# A nanobody against a Bacillaceae pullulanase

The surface this nanobody covered had three parts: a set of strands mixing acidic and hydrophobic side chains, the loops bordering them, and a neighboring helix. It belonged to a Bacillaceae pullulanase, of which the sequence here may be a single domain.

Target: MNIIEATIEKLDDPFGILTGDRYEIFLMLDVDQDDDLFSENGMMLKLIVVVEQSNYKIAQYDFIEKSTEKIVDFALDEEEKEPVLSYCKKLIAVEESEKSEMN

Starting nanobody: QVQLQESGGGLVQPGGSLRLSCAASGFILNFYYMSWVRQAPGEGREWVSGITRERGRKDYADSVKGRFTIARDNVKNTLYLLMDSLKSDDTAVYYCAKGGFVEENGQLKPRISWGQGTQVTVSS

Co-folded model of the target and the binder:
């Protein structure tokens, strides 16, 4: 499972009721044709990651076909969760340290 | 392959209006932070407006707030900038920009994809 591009957005908490910071992350995937996860419509992984103090958690995730936006019933196995979370940690760190400026 | 094609620029008098379009291909526009950036002659690039994935939150530079509206049509995969009450200071090439992050040389970095731009000229 190769991640070829990512997007990230920090979610608002307008009512002040959520614990920790929450990020919506999309990971655009490059999946081999032989993999069960393969789709001709493309595949991405949508995640909500919660950061509480220094603790990172995947609060929810869905595999989504890109062109149809259809949720597909796949799960991350335990060997996949740690690399995915590690990638998300890096993405959050870059987003927090460098605000996007269009030059 | 990512492609962004701007259109709708032109010559307009002060107080006039224009609608810019940015047709996107090679990606689904709704999954990305999308923005308009302009460059006046002899100047650096100036961020004008952006729209996020979450609820489509819209932001504007102070110089255009109240006059410009960013919008997105997910069916047409097209970004718009509706410009009203144009001033001579708005004269620039306007670019559509796609955000995103990629890993290059072991580092995760922003990658911005740009269109070719469309000229807006506000002149009496």
């Amino acid at each position: 499972m190769n991640i070829i591009e990512a997007t990230i957005e920090k979610l608002d908490d307008p009512f002040g009721i959520l614990t920790g910071d929450r990020y919506e992350i999309f990971l655009m995937l490059d999946v081999d044709q032989d993999d069960d996860l393969f789709s001709e419509n493309g595949m991405m992984l949508k995640l909500i990651v919660v950061v509480e103090q220094s603790n990172y958690k995947i609060a929810q995730y869905d595999f989504i076909e890109k062109s149809t936006e259809k949720i597909v019933d796949f799960a991350l196995d335990e060997e996949e969760k740690e690399p995915v979370l590690s990638y998300c940690k890096k993405l959050i760190a870059v987003e927090e340290s460098e605000k996007s400026e269009m030059n | 392959q990512v492609q962004l094609q701007e259109s709708g620029g032109g010559l307009v008098q002060p107080g006039g209006s224009l609608r810019l379009s940015c047709a996107a291909s090679g990606f689904i526009l709704n999954f990305y932070y999308m923005s308009w950036v302009r460059q006046a002659p002899g100047e650096g690039r100036e961020w004008v407006s952006g729209i996020t994935r979450e609820r489509g939150r819209k932001d504007y530079a102070d110089s255009v707030k109240g006059r410009f509206t960013i919008a997105r049509d997910n069916v047409k995969n097209t970004l718009y900038l509706l410009m009203d009450s144009l001033k001579s200071d708005d004269t620039a090439v306007y670019y559509c920009a796609k955000g995103g992050f990629v890993e290059e040389n072991g580092q995760l970095k922003p990658r911005i994809s740009w269109g070719q731009g469309t000229q807006v000229t506000v002149s009496s």

Every structure was modelled, and every change in binding was predicted rather than measured. Each variant was built on the running best and compared with it. Numbering is sequential along each chain, with no antibody scheme applied.

## The framework and CDR1

The first variant, S35K, changed a framework serine that only grazed the target's Met102. It was computed to be neutral, and the starting design stayed in place. The lysine found no lasting partner.

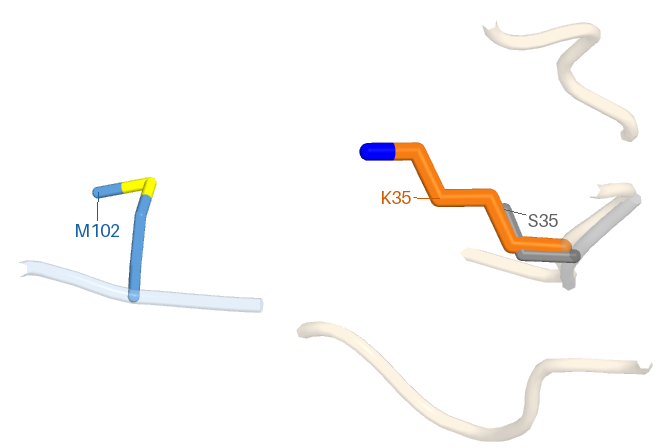
S35K near target Met102, with the old side chain in gray, the new one in orange and target residues in blue. In every panel, a dashed line is a polar contact in that particular model; the discussion ignores those that don't recur across predictions.

In CDR1, F31L replaced a ring resting against the target's Met44 and Glu69. This too came out neutral and was set aside. Leucine lay against target Met28 and Met44, apparently an even trade.

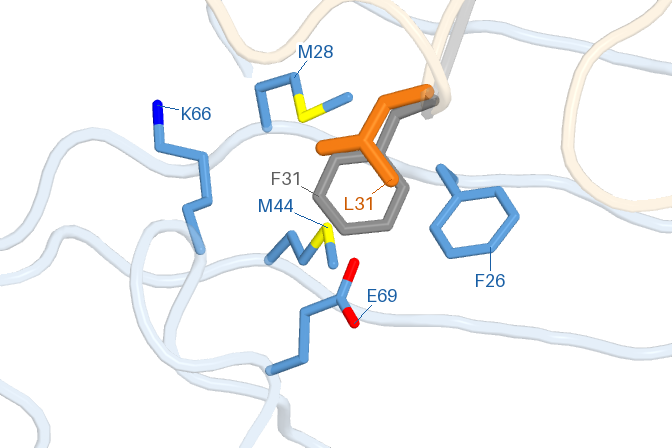
F31L among target Phe26, Met28, Met44 and Glu69.

F31V shrank the same phenylalanine further. Predicted binding again held steady, leaving the running best unchanged. Valine met target Phe26 and Met44, suggesting that this patch accepted hydrophobic side chains of several sizes.

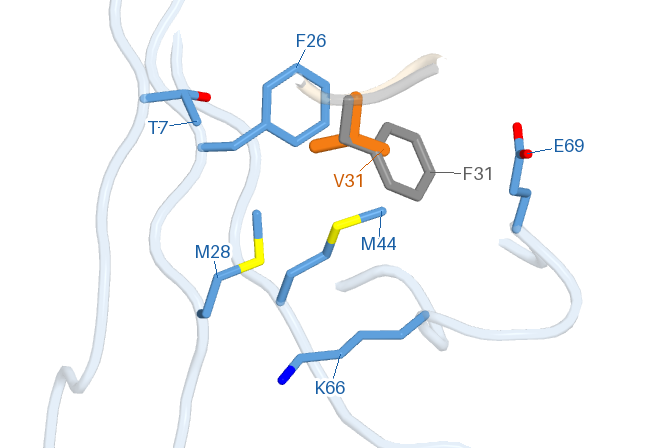
F31V with target Phe26, Met28, Met44 and Glu69.

## The loops along the strands and helix

The next variant paired E54R, at a CDR2 position with no stable contact, with L108I, where a CDR3 leucine lay on the target's helix at Tyr87, Lys90 and Leu91. The pair was computed to be favorable and became the running best. Arg54 made a backbone hydrogen bond to target Glu9 and packed against Glu9 and Leu11, while Ile108 kept the helix contacts and added Val94. Reversing a negative charge near an acidic surface may have helped, as may the extra packing, but neither substitution was tested alone.

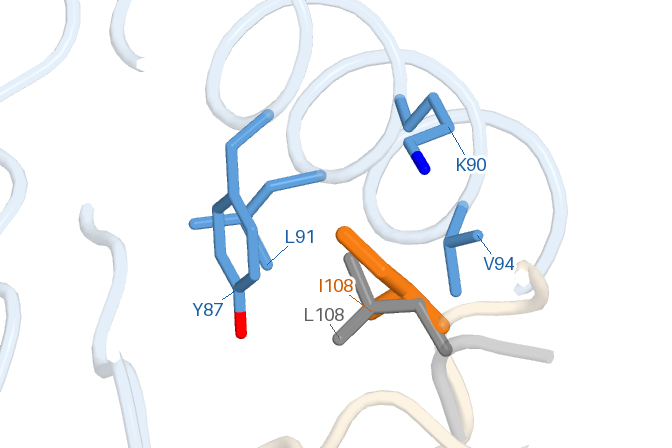
L108I against target Tyr87, Lys90, Leu91 and Val94.

I28L and R111P came together. Ile28 had leaned on target Lys66 and Ser67, and Arg111 had formed a salt bridge with target Glu5. The computed effect was strongly unfavorable, and the variant could not be placed reliably on the target. Proline removed a charge and may have distorted CDR3, though the leucine could have contributed too.

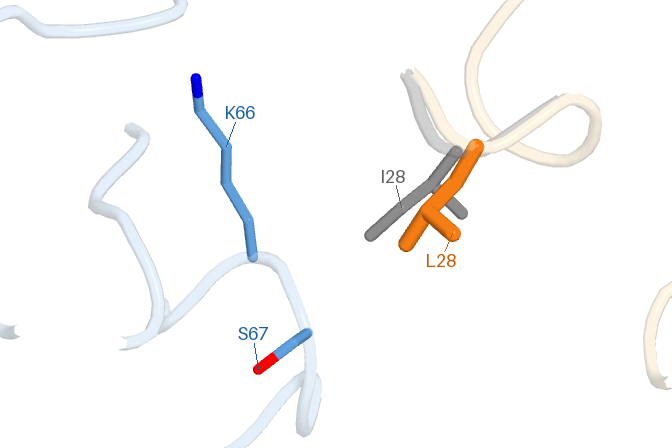
I28L laid onto the earlier design's pose, beside target Lys66 and Ser67.

G100D and F101R changed neighbors in CDR3. Gly100 had skimmed target Glu5 and Ala6, while Phe101 had made a backbone-to-backbone hydrogen bond with Ala6 and nestled among Ala6, Ile8, Leu91 and Val94. This pair was also computed to be very unfavorable, with no dependable binding arrangement. An acid beside Glu5 and a charge in a hydrophobic pocket were both plausible causes.

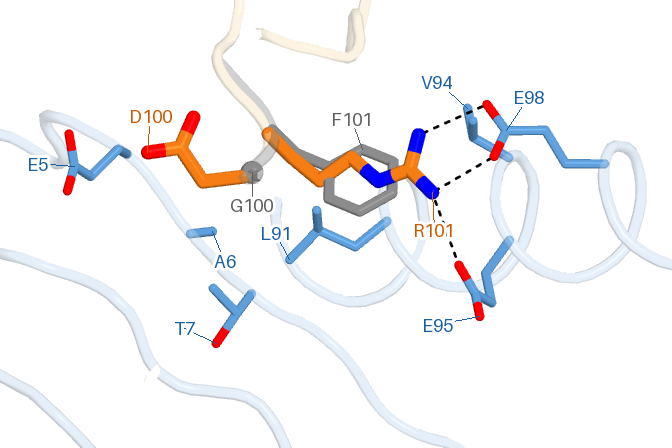
G100D and F101R with target Glu5, Ala6, Leu91 and Val94.

In CDR2, R57K replaced an arginine that had no persistent contact in the running best. The prediction was neutral, so arginine stayed. The lysine only brushed target Asp12.

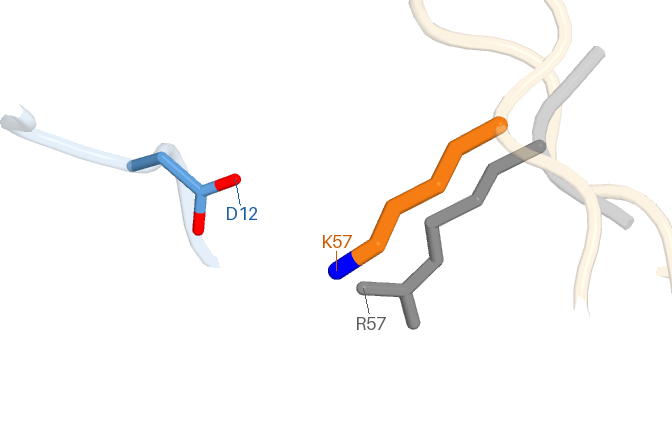
R57K near target Asp12.

G106A added a methyl group to a CDR3 glycine whose backbone hydrogen-bonded to target Lys90. It made no appreciable computed difference and was not kept. Alanine preserved the bond, as might be expected of a backbone interaction.

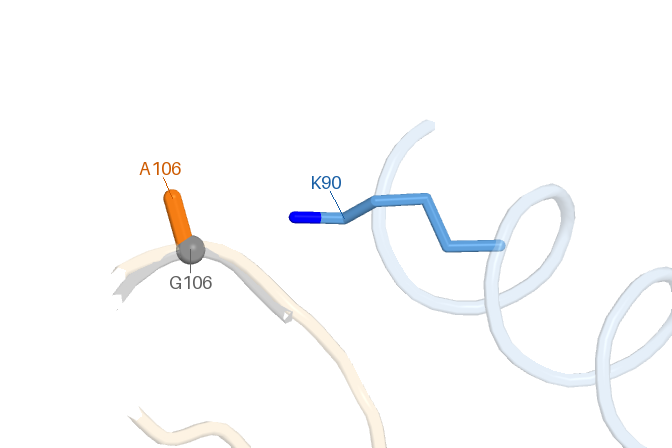
G106A beside target Lys90.

R111I exchanged the arginine that paired with target Glu5 for a hydrophobic residue. It was computed to be unfavorable. Isoleucine scarcely reached Glu5, and the missing salt bridge offered an explanation that also fitted the earlier proline variant.

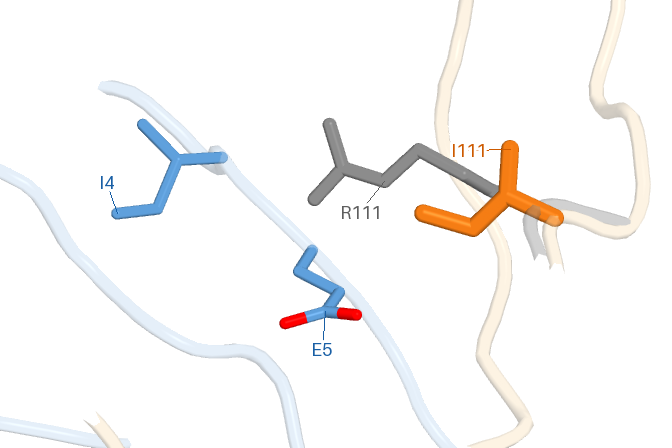
R111I with target Ile4 and Glu5.

I28A trimmed the side chain lying on target Lys66 and Ser67, while R55H changed a CDR2 residue without a regular partner. Together they were unfavorable in the prediction. Neither new residue held a contact, and the binder's Arg54 stopped packing against target Glu9. Lost packing may have mattered, but the two substitutions could not be separated.

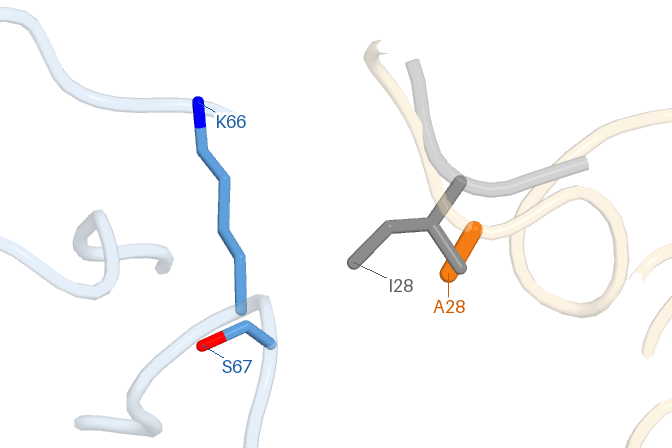
I28A next to target Lys66 and Ser67.

## The face of the strands and its acidic rim

R53G removed a CDR2 side chain that rested on target Phe26 and formed a salt bridge with Glu69. The substitution was computed to be favorable and was carried forward. Glycine itself hardly touched target Glu9, but its neighbors rearranged. Arg54 gave up packing on Glu9 and Leu11 to take over Phe26 and Glu69, and Arg55 gained a backbone hydrogen bond to Glu9. Glycine probably gave the loop the room or flexibility to settle differently.

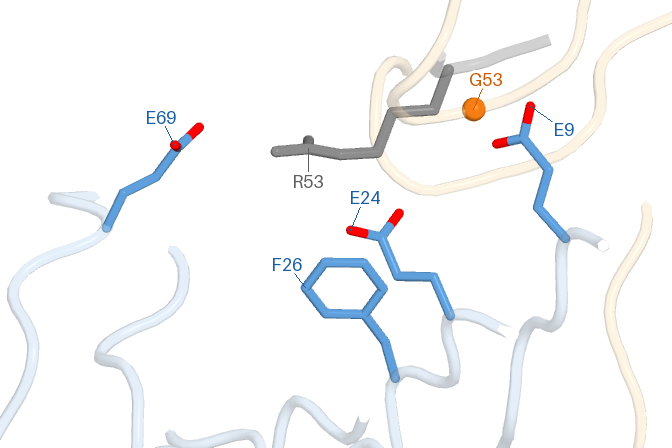
R53G among target Glu9, Glu24, Phe26 and Glu69.

In CDR1, Y32R replaced a tyrosine that hydrogen-bonded to target Glu5 and lay across Glu5, Thr7 and Met28. The computed result was sharply unfavorable, and no reliable complex emerged. A positive charge near Glu5 apparently could not replace the ring's combination of packing and hydrogen bonding.

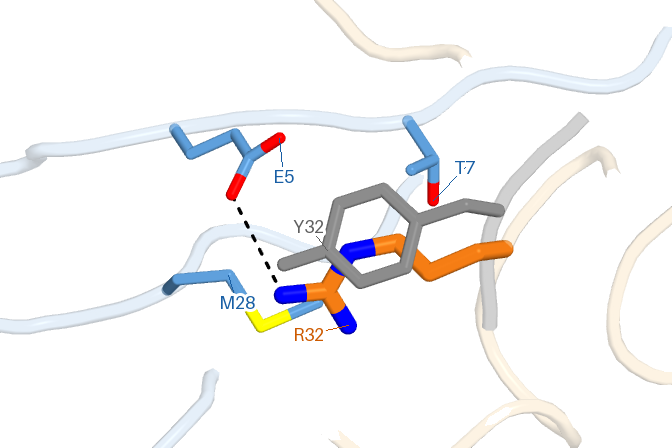
Y32R with target Glu5, Thr7 and Met28.

R57K was then tried on the current running best, where Arg57 still lacked a stable contact. This time it was computed to be favorable, and it was kept. Lys57 formed a salt bridge with target Asp12, although the binder's Ile108 and Pro110 lost some packing on the helix. The rearranged CDR2 may have positioned the lysine better, which would explain why one substitution fared differently in two backgrounds.

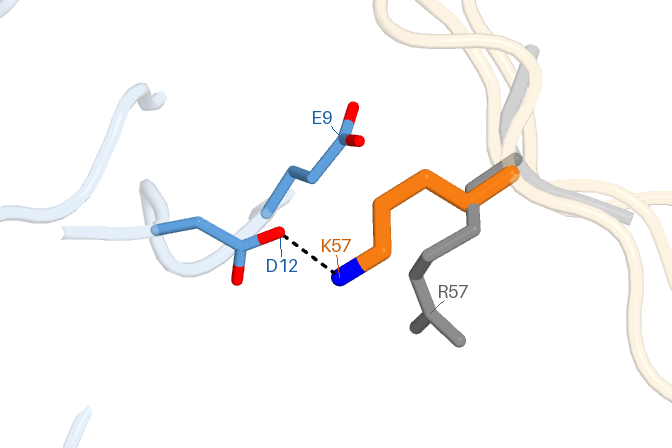
R57K with target Glu9 and Asp12.

## Where strand meets helix

F101I changed the ring seated among target Ala6, Ile8, Leu91 and Val94. The prediction was unfavorable. Isoleucine retained the backbone hydrogen bond to Ala6 but packed only against Leu91, and the binder's Glu103 lost its hold on target Tyr87 and Lys90. A smaller, branched side chain seemed unable to fill the pocket.

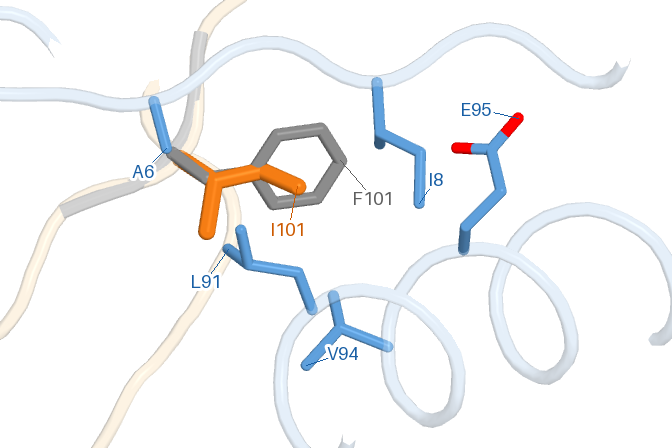
F101I among target Ala6, Ile8, Leu91 and Val94.

G53A was combined with K98G. Gly53 had lightly touched target Glu9, while Lys98 in CDR3 had formed a salt bridge with target Glu5. The combination was computed to be highly unfavorable. Ala53 still grazed Glu9, but the binder's Arg54 and Arg55 lost their backbone hydrogen bonds to it, and Gly98 made no lasting contact. The disturbed CDR2, the missing salt bridge or both could have been responsible.

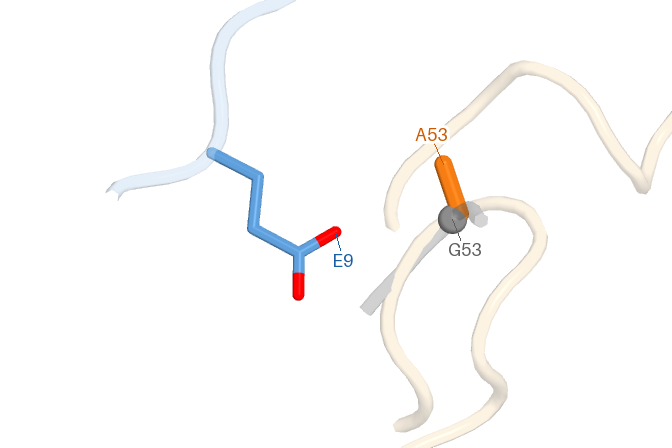
G53A beside target Glu9.

P110K replaced a CDR3 proline in glancing contact with target Val94 and Glu98. It was computed to be neutral and was not adopted. Lysine merely brushed Glu98. Elsewhere, the binder's Ile108 regained target Val94 while Arg111 lost its bridge to Glu5, changes that may have offset each other.

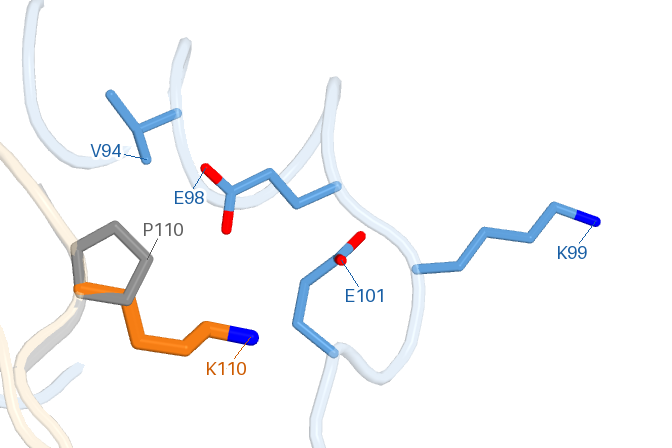
P110K near target Val94 and Glu98.

E103Y changed a CDR3 glutamate that lay against target Tyr87 and paired with Lys90. The computed effect was unfavorable. Tyrosine kept the Tyr87 contact but could not supply the salt bridge, and the binder's Gly106 also lost its hydrogen bond to Lys90. The acid had probably helped secure this stretch of loop to the helix.

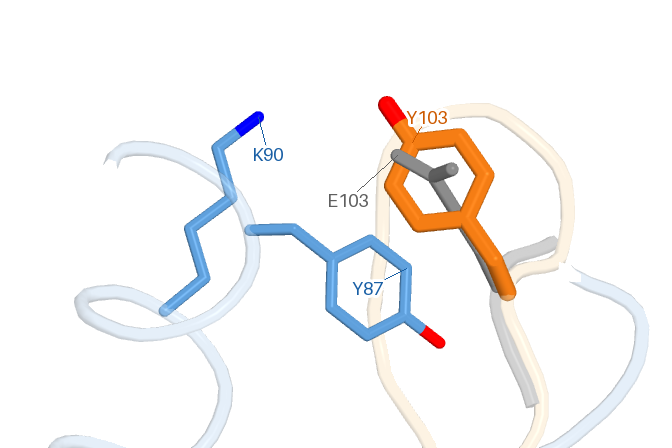
E103Y with target Tyr87 and Lys90.

G100R put a long side chain on the glycine that skimmed target Glu5 and Ala6. It was computed to be strongly unfavorable. Arg100 packed against Glu5 and formed a salt bridge with it, while the binder's Arg111 lost its own. That exchange did not explain so large a drop. Since the aspartate variant had also fared badly, the position may have needed glycine's small size or backbone freedom.

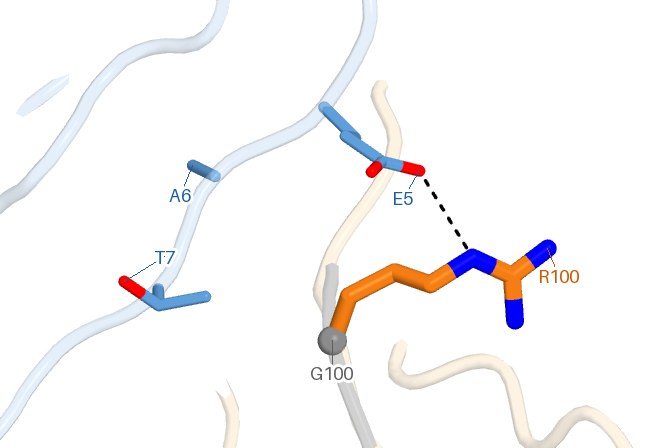
G100R beside target Glu5, Ala6 and Thr7.

F101Y and I108Y introduced two tyrosines. Phe101 had occupied the pocket of target Ala6, Ile8, Leu91 and Val94, and Ile108 had rested on Tyr87, Lys90 and Leu91. The prediction was unfavorable by a wide margin. Tyr101 kept the backbone bond and added a hydrogen bond to target Glu95 but no longer packed on Ala6. Tyr108 lost Leu91, and the binder's Glu103 and Gly106 lost their helix contacts. Extra bulk at either position may have displaced the loop.

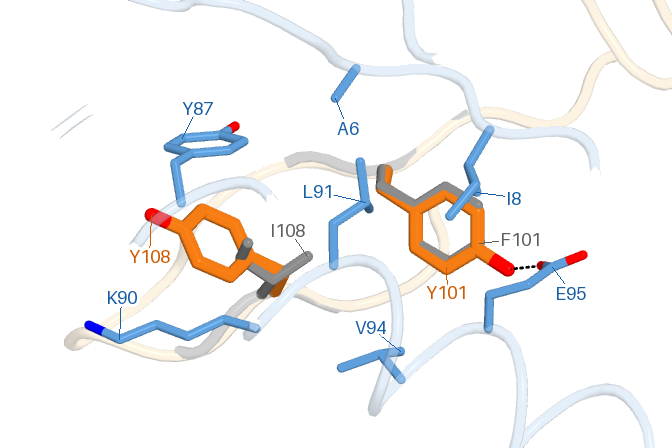
F101Y and I108Y with target Ala6, Tyr87, Lys90, Leu91 and Glu95.

## The whole interface

The best design overall carried R53G, E54R, R57K and L108I. Its binding was computed to be far more favorable than that of the start, and its interface was predicted with confidence.

Final nanobody: QVQLQESGGGLVQPGGSLRLSCAASGFILNFYYMSWVRQAPGEGREWVSGITGRRGKKDYADSVKGRFTIARDNVKNTLYLLMDSLKSDDTAVYYCAKGGFVEENGQIKPRISWGQGTQVTVSS

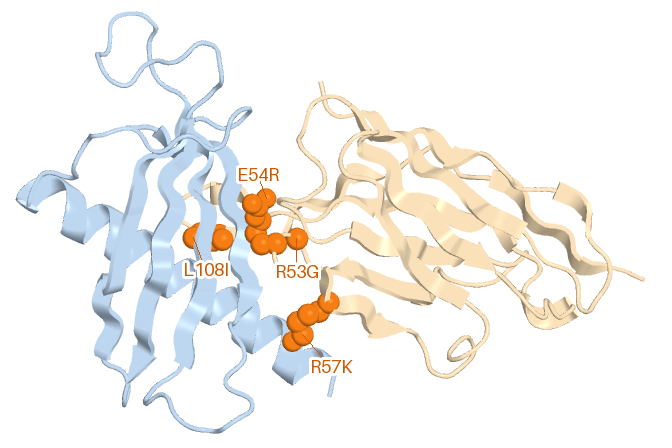
The final complex, with the target in pale blue, the binder in pale orange and side chains that differ from the start as orange spheres.

What did this target want from a binder? Between strand and helix, the predictions favored phenylalanine at binder position 101, supported by an aliphatic residue at 108 and a glutamate at 103 facing target Lys90. Around target Glu5, they favored keeping the binder's Tyr32, Lys98 and Arg111. In CDR2, they preferred glycine at 53 together with basic residues, with Arg54, Arg55 and Lys57 reaching target Glu69, Glu24 and Asp12, respectively. Binder position 31 tolerated smaller hydrophobic side chains, while the case for keeping Ile28, like that for Lys98, rested on paired substitutions.

The predictions argued against replacing the binder's Gly100 with a large or charged residue, shrinking Phe101, trading the rings at 32 or 101 for arginine, or placing tyrosines at both 101 and 108. Positive charge suited this acidic surface in the models only where the loops could accommodate it.